The target was a GatB/YqeY domain-containing protein from Bacillota, possibly just one domain of the full protein. The site was a mostly helical surface with some adjoining loop residues, and the binder was an antibody Fv.

Target sequence: LTVLAREVKQHKDHLLECKKAGREDLVNKLQSEIQILSAYLPEQLTEEELVDIIKQVISEVGATSKADMGKVMTAVMPKVKGKTDGPLVNKLVIQLLA

Starting Fv: VH: QVQLQESGAEVMKPGASVKISCKATGYTSTYNYMEWMKQRPGGGLEYIGEINLKKGTTYYNEKFKGKATFTADTSSNTAYMQLSSLTSEDSAVYYCARETDKGEYWGQGTTLTVSS VL: DIELTQSPATLSVTPGDSVSLSCRASQSIYEILHWYQQKSHEPPRLLIKYADQRVSGIPSRFSGSGSGTDFTLSINSVETEDFGMYFCGQDFDIPPTFGGGTKLEIK

A model of the two together, with the target as the first chain:
């Protein structure tokens, strides 16, 4: 999954370059490839979306420090399971409670 | 690279107090927490609690409230754990540990022996 | 507190054998389980984080799997330096907790 996600990002960067160069033939090809590759990725939250969810949960449970991490994790993980990387969730919760 | 250096082994009598230090050197992280663990002979690890090295705020596992007290000296990047009213149950190796964005680091351990 | 139950307590093996160590959590901890190796008179060393993510510098013969409540550490073709204690630990919920350990020893 990490390799596939990296490949999709590289294609999107290349697409931007091709749009700037006016190469409509390459733009169309890259868009098709991105759509095909993206179909193999499960729906994922962006980091920005995940941060927003975590901030909402922190507010809802009244968490103020790392000692409250259990309240946050218990409320967050059911909302994001399968849509993000669990280690990223843990990292962001710690950072947002700092 | 991150290193955690703990103070040396201690032999103490029941009823005494001891203060263990843990000095952090190397990479600076946005993760400010230093954790403390206890390991008795026979292997079990227990989380004692943690201190935020920047803010000085603490969290204690309920099992260790009244036993352990954390302080920190931000100028020397050193965390301290004081164990009070020592009994033979406090004989163990004590570790400090710190998670960073580069990994998890543990001190070398401080052996505490409480005997009469 | 979340309990982690490790089994077996002891594994006696010959170098070259492949082994699996089990860790069971008292409730779902998703993938927030870590595996540690501890040799005599040393601090624990993190091997695998988040169930299946090998830490940089850890040999590829170590692998982890599982999610929810049941987790496995696998060692493919045990080497002589692998003997020692293995602990699982979780930091999904405070307080973090650890399993009782599995001793991997030479037969």

Numbering runs sequentially along each chain, without an antibody numbering scheme. Antibody residues are always labelled heavy or light, and unlabelled residues belong to the target. All structures and effects on binding described here were computed, not measured. The starting Fv had no reliable pose, and each mutant was made from, and compared with, the best design so far.

The first mutant combined heavy Tyr33→Phe and light Pro96→Tyr, and gave a large predicted gain. A defined complex appeared, with heavy Phe33 in CDR-H1 resting on Ala98, and light Tyr96 in CDR-L3 hydrogen bonding to Lys66 while lying against Met69. Tyrosine offers both a broad ring and a hydroxyl, which plausibly suited those two neighbours, though neither mutation was tested alone. Both were carried forward.

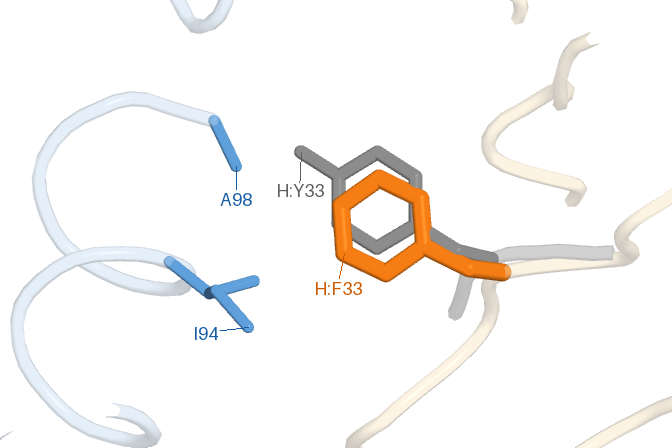
Heavy Tyr33→Phe near Ile94 and Ala98, with the old binder laid onto the new pose; in the close-ups, old side chains are gray, new ones orange and target residues blue. Dashes in these pictures mark polar contacts in a single prediction; the discussion ignores those that don't recur across predictions.

Heavy Tyr59→Asn with light Tyr30→Lys was predicted to bind far more weakly. The tyrosines had covered Ala67 from CDR-H2 and Met77 from CDR-L1, and the mutant had no reliable pose. Polar replacements probably made poor partners for those nonpolar side chains.

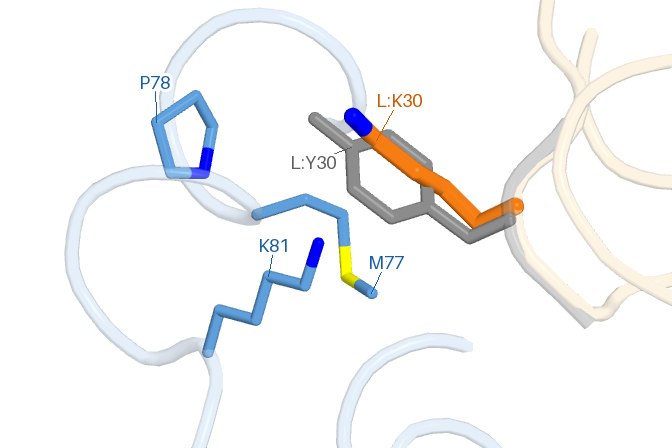
Light Tyr30→Lys near Met77, Pro78 and Lys81, with the mutant laid onto the earlier pose.

Light Tyr50→Lys, Ile94→Glu and Tyr96→Leu together underperformed badly in silico. Light Tyr50 in CDR-L2 had sat on Pro87 and hydrogen bonded to Asn90, while light Ile94 in CDR-L3 had touched Lys66, Ala67 and Met69. Putting charges at both positions, and removing the light Tyr96 hydroxyl too, may have been too much for the interface, which could no longer be modelled with confidence.

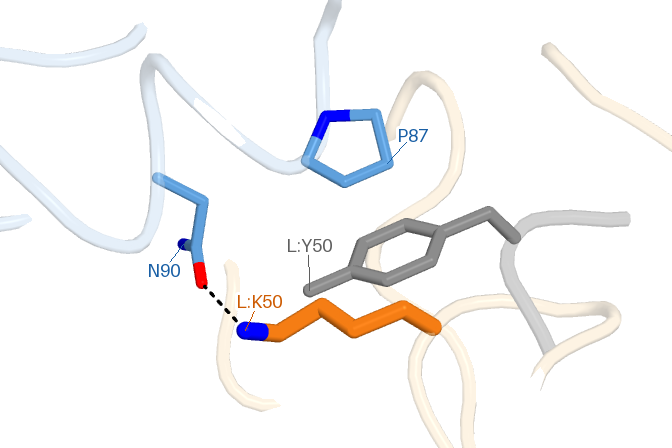
Light Tyr50→Lys beside Pro87 and Asn90.

Pairing light Tyr30→Met with light Gln53→Trp brought a large predicted loss. The tryptophan in CDR-L2 covered Gly86, Pro87 and Asn90, where glutamine had only grazed Pro87, but the pose shifted. Light Met30 met Thr74 instead of Met77, and heavy Tyr31 gained contacts with Lys91, Ile94 and Gln95. Meanwhile heavy Glu50 lost its salt bridge to Lys66, light Glu31 left Pro87 and light Ile32 left Asn90. The new contacts apparently did not repay those losses.

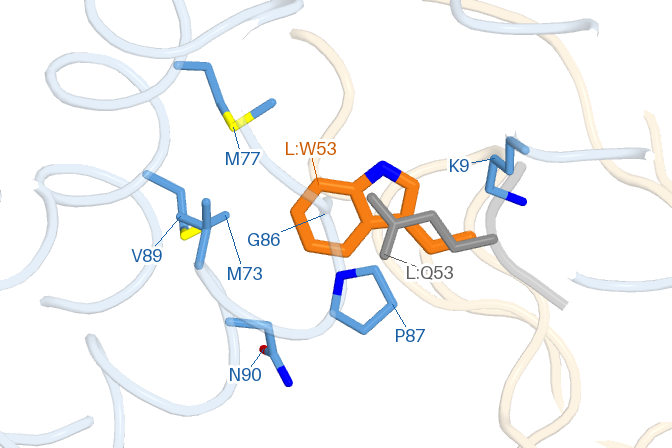
Light Gln53→Trp near Gly86, Pro87 and Asn90, with the old binder laid onto the new pose.

The mutant with light Glu31→Asp and Phe92→Lys was a much poorer predicted binder. Light Glu31 in CDR-L1 had reached the Gly86 backbone and Pro87, despite the nearby like charge of Asp85, and light Phe92 in CDR-L3 had rested on Met73. No dependable pose remained. Aspartate has less reach, and lysine would bring a charge to a greasy contact, so either could have contributed.

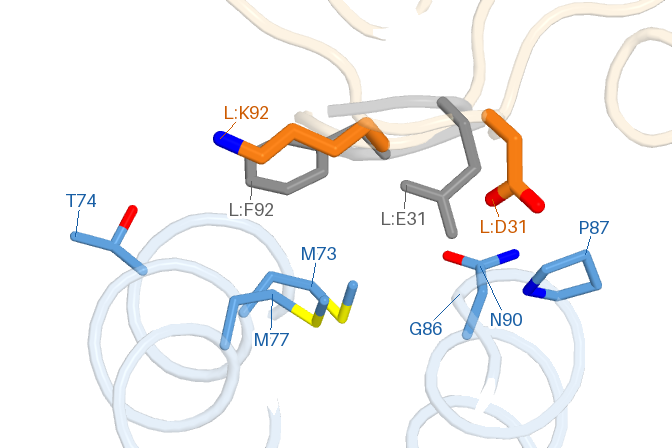
Light Phe92→Lys and Glu31→Asp near Met73, Gly86 and Pro87.

Heavy Phe33→Leu plus heavy Glu50→Tyr left predicted binding about the same. Leucine still covered Ala98. Tyrosine in CDR-H2 stayed against Lys66 but could not form the salt bridge, and heavy Tyr31 picked up Gln95. The salt bridge thus seemed dispensable in this combination, although opposing effects may have cancelled. The pair was not kept.

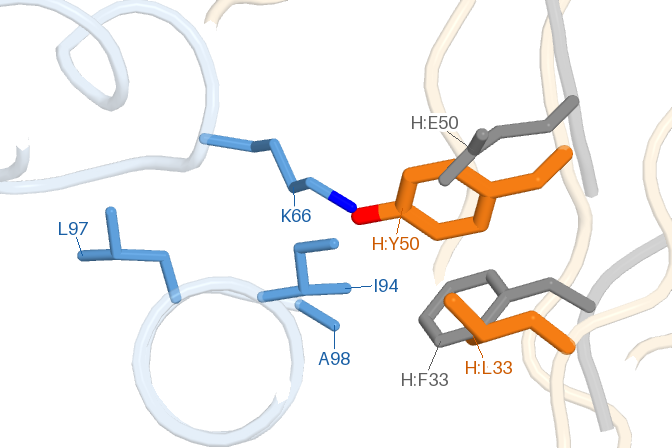
Heavy Phe33→Leu and Glu50→Tyr near Lys66 and Ala98.

With light Tyr50→Phe, Asp93→Thr and Tyr96→Phe, the Fv was expected to be a far weaker binder. The two phenylalanines preserved the rings but lacked the hydroxyls that had bonded to Asn90 and Lys66, and threonine replaced a CDR-L3 aspartate that had bonded to the Gly70 backbone. The pose became uncertain, suggesting that at least one hydroxyl mattered, though the threonine could also have been responsible.

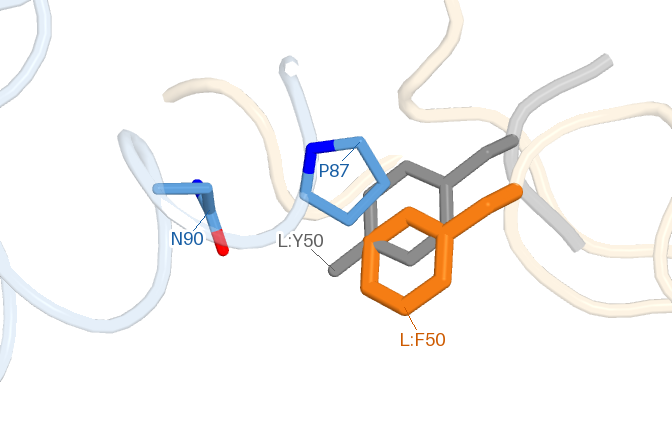
Light Tyr50→Phe beside Pro87 and Asn90.

A large predicted loss followed light Phe92→Ser and Tyr96→Gln. These removed the rings lying on Met73 and Met69, and no convincing complex was found. Glutamine can hydrogen bond, but neither it nor serine offers the broad nonpolar face that methionine tends to favor.

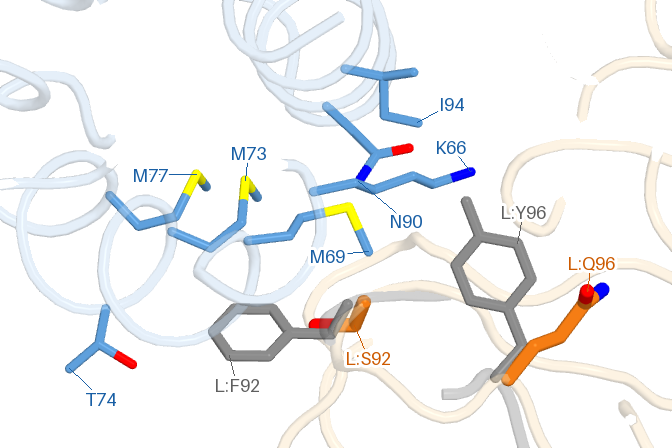
Light Phe92→Ser and Tyr96→Gln near Lys66, Met69 and Met73.

Heavy Tyr59→Met combined with light Tyr50→Leu underperformed by a wide margin in silico. The methionine touched Lys66 instead of Ala67. Leucine held on to Pro87 but could not hydrogen bond to Asn90, and light Tyr96 also lost its bond to Lys66. Nonpolar contact alone seemed an inadequate substitute for these tyrosines.

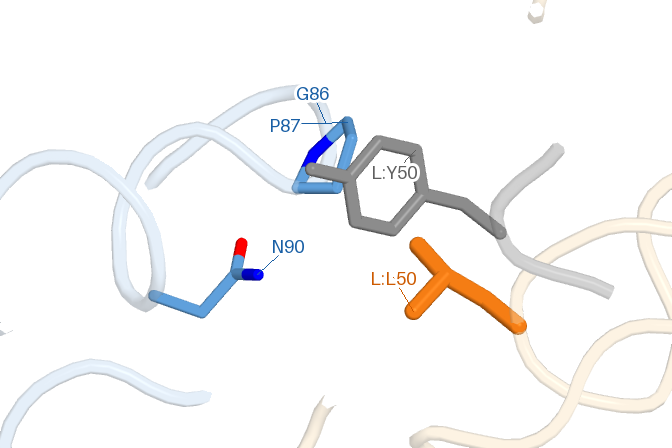
Light Tyr50→Leu near Gly86, Pro87 and Asn90.

Light Asp91→Gly and Asp93→Ser, both in CDR-L3, were together predicted to bind far more tightly. Light position 91 bonded to Asn90 through its backbone, so glycine kept that interaction. Serine gave up the aspartate's bond to Gly70 and only brushed Met69 and Gly70, while light Tyr50 gained contact with Lys91. These contacts hardly explain so large an effect; perhaps removing two carboxylates lowered the cost of stripping water from the loop. This became the best design so far.

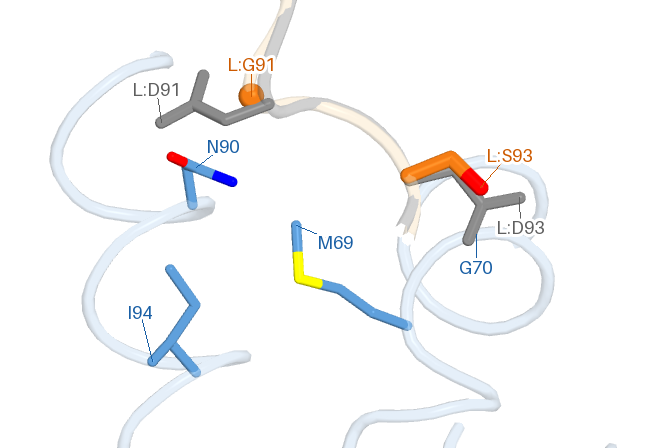
Light Asp91→Gly and Asp93→Ser near Met69, Gly70 and Asn90.

Next came light Tyr30→Asn, Gly91→Leu and Ser93→Asp, a much poorer predicted binder. Asparagine still touched Met77, leucine kept the backbone bond to Asn90, and aspartate restored the bond to Gly70. The contacts left the loss unexplained, but regaining a hydrogen bond was evidently no guarantee of improvement.

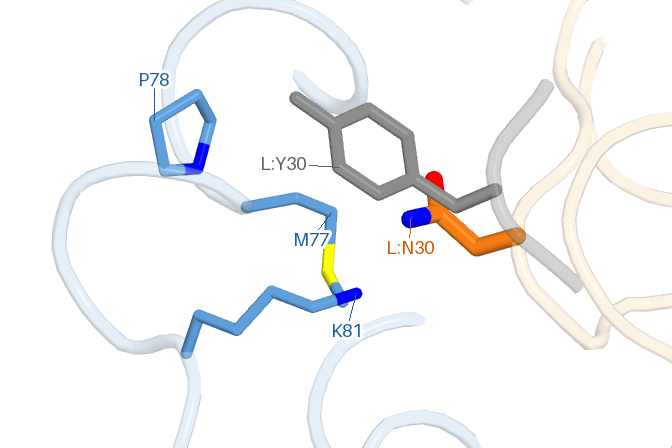
Light Tyr30→Asn near Met77, Pro78 and Lys81.

Heavy Lys55→Trp, heavy Tyr59→Leu and light Ser93→Tyr produced a large predicted loss. The CDR-H2 lysine had hydrogen bonded to the backbone of Ala98, the last residue of the target sequence, whereas tryptophan found no lasting contact. Leucine touched Lys66 and Ala67, the new tyrosine lay on Gly70 and bonded to Thr74, and light Phe92 reached Met77. The lost lysine bond may have outweighed these additions, or the extra bulk may have fitted poorly.

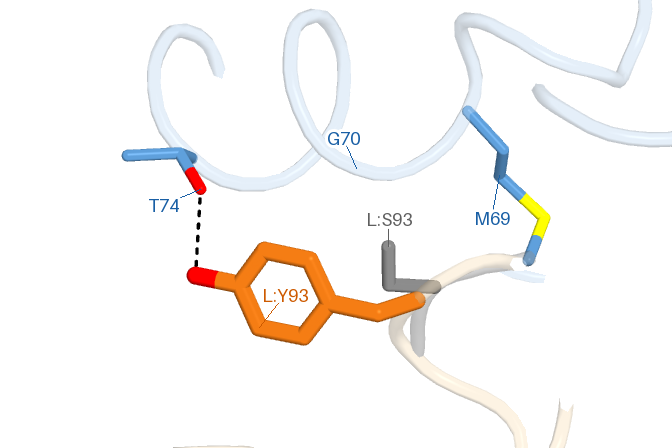
Light Ser93→Tyr near Met69, Gly70 and Thr74.

The combination of heavy Thr100→Asp, light Glu31→Asp and light Phe92→Asn was expected to be a much weaker binder. Heavy position 100 in CDR-H3 made no persistent contact before or after. Light Asp31 stayed on Pro87 but lost the Gly86 hydrogen bond, consistent with its shorter reach. Light Asn92 still met Met73, though presumably as a poorer partner than an aromatic ring.

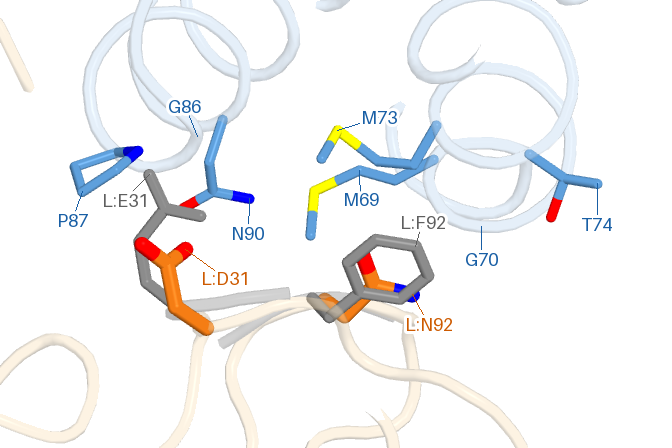
Light Phe92→Asn and Glu31→Asp near Met73, Gly86 and Pro87.

Heavy Tyr59→Phe with light Glu31→Tyr underperformed in silico. Phenylalanine remained on Ala67, and the new tyrosine kept a bond to the Gly86 backbone while trading Pro87 for contact with Met77 and Gly86. Elsewhere, light Tyr50 lost Lys91 and light Ile94 lost Ala67, so accommodating the larger side chain may have loosened other parts of the interface.

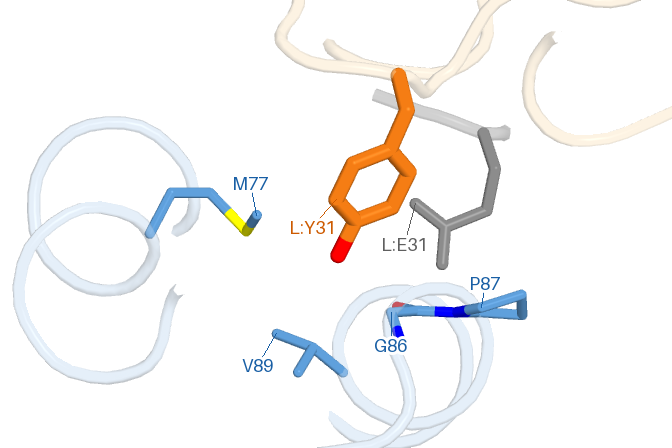
Light Glu31→Tyr near Met77, Gly86 and Pro87.

Light Asp52→Gly and Ile94→Ser were together predicted to bind far more weakly. Glycine removed a CDR-L2 salt bridge to Arg6. Serine touched Ala67 and bonded to its backbone, but no longer covered Lys66 or Met69. The bonds from light Glu31 to Gly86 and light Tyr50 to Asn90 also disappeared, suggesting that the damage spread beyond the mutated positions.

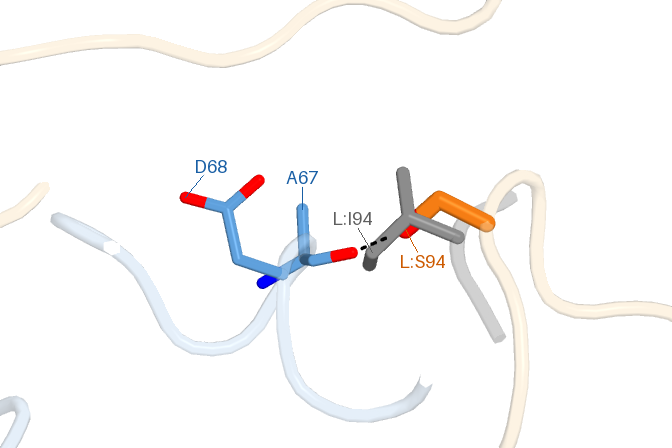
Light Ile94→Ser near Ala67 and Asp68, with the old binder laid onto the new pose.

Heavy Gly103→Leu, light Val55→Glu and light Ile94→Leu gave a predicted gain. The first two, in CDR-H3 and CDR-L2, had no sustained target contact before or after. Light Leu94 kept Lys66 and Met69 but released Ala67, and heavy Thr100 now hydrogen bonded to Lys66 and lay against both it and Ile94. A subtle repositioning of CDR-H3 may have helped, though no single mutation could be credited. All three were carried forward.

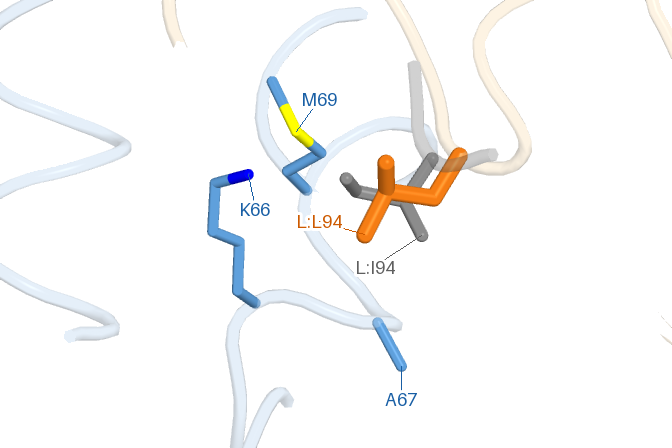
Light Ile94→Leu near Lys66, Ala67 and Met69.

Heavy Asp101→Leu with light Tyr30→Gly was a far poorer predicted binder. The CDR-H3 aspartate had only skimmed Asn90, Lys91 and Ile94, and leucine made no stable contact. The Fv adopted a different pose, with light Gly30 grazing Tyr40, away from Met77. Losing the ring on Met77 may have helped unseat it.

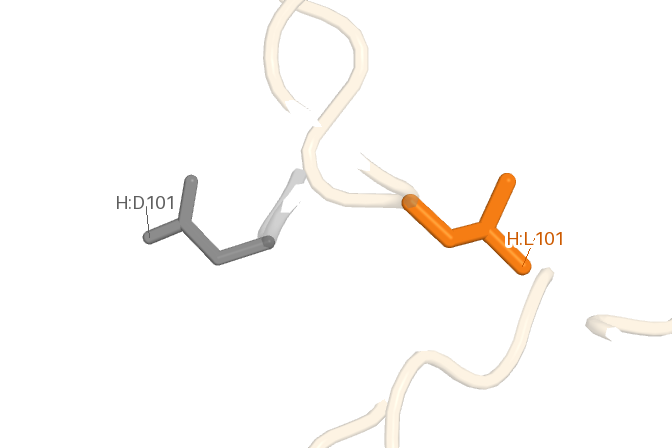
Heavy Asp101→Leu, with the old binder laid onto the new pose and no target residue close enough to be drawn.

Heavy Glu50→Asp plus light Ser93→Leu resulted in a predicted loss. Aspartate kept the salt bridge to Lys66, heavy Glu35 added another, and leucine settled on Gly70. However, heavy Thr100 no longer lay against Lys66, and light Tyr96 lost its hydrogen bond to it. The precise arrangement around this lysine seemed to matter more than extra charge pairing.

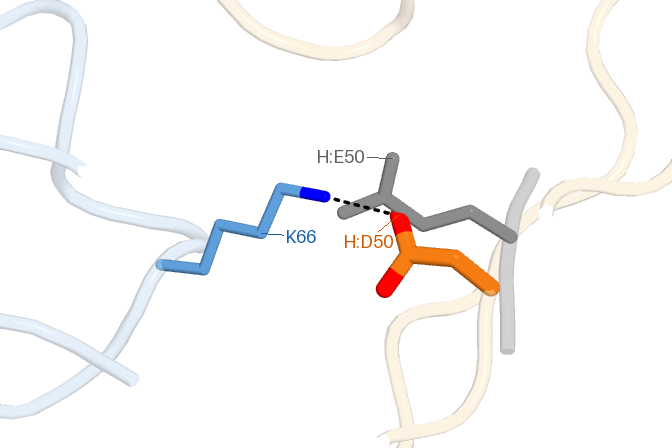
Heavy Glu50→Asp beside Lys66.

The best design overall carried heavy Tyr33→Phe and Gly103→Leu, with light Val55→Glu, Asp91→Gly, Asp93→Ser, Ile94→Leu and Pro96→Tyr. It had a confidently modelled interface and far outperformed the starting Fv in silico.

Final Fv: VH: QVQLQESGAEVMKPGASVKISCKATGYTSTYNFMEWMKQRPGGGLEYIGEINLKKGTTYYNEKFKGKATFTADTSSNTAYMQLSSLTSEDSAVYYCARETDKLEYWGQGTTLTVSS VL: DIELTQSPATLSVTPGDSVSLSCRASQSIYEILHWYQQKSHEPPRLLIKYADQRESGIPSRFSGSGSGTDFTLSINSVETEDFGMYFCGQGFSLPYTFGGGTKLEIK

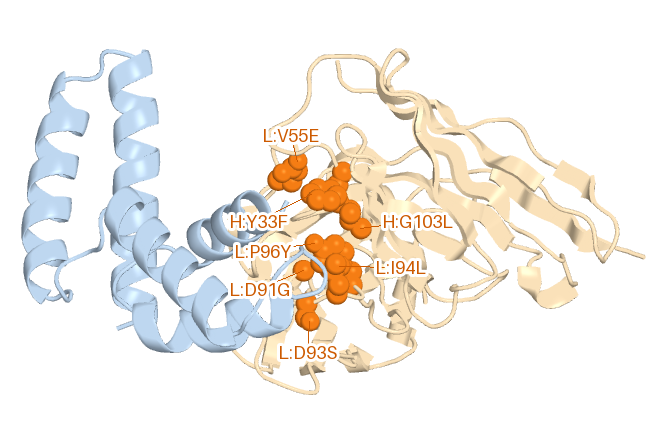
The whole final complex, with the target pale blue, the binder pale orange and side chains that differ from the start as orange spheres.

Since mutations always came in groups, the preferences at individual positions remain inferences. The predictions favored surrounding Lys66 with mixed chemistry: hydrogen bonds from light Tyr96 and heavy Thr100, a salt bridge from heavy Glu50, and nonpolar contact from heavy Phe33 and light Leu94. They also favored hydrophobic cover for the methionines, with light Leu94 and Tyr96 on Met69, light Phe92 on Met73 and light Tyr30 on Met77.

Around Gly86, Pro87 and Asn90, the preferred partners were light Tyr50, with both ring and hydroxyl, and light Glu31, long enough to reach the backbone. Toward the edges, the favored design paired light Asp52 with Arg6, heavy Tyr59 with Ala67, heavy Tyr31 with Ile94 and Gln95, and heavy Lys55 with the Ala98 backbone. Small, uncharged residues did best at light positions 91 and 93. The predictions argued against swapping the methionine-facing rings for polar or charged side chains, removing the hydroxyls at light 50 and 96, or adding bulk that made new contacts at the expense of established ones.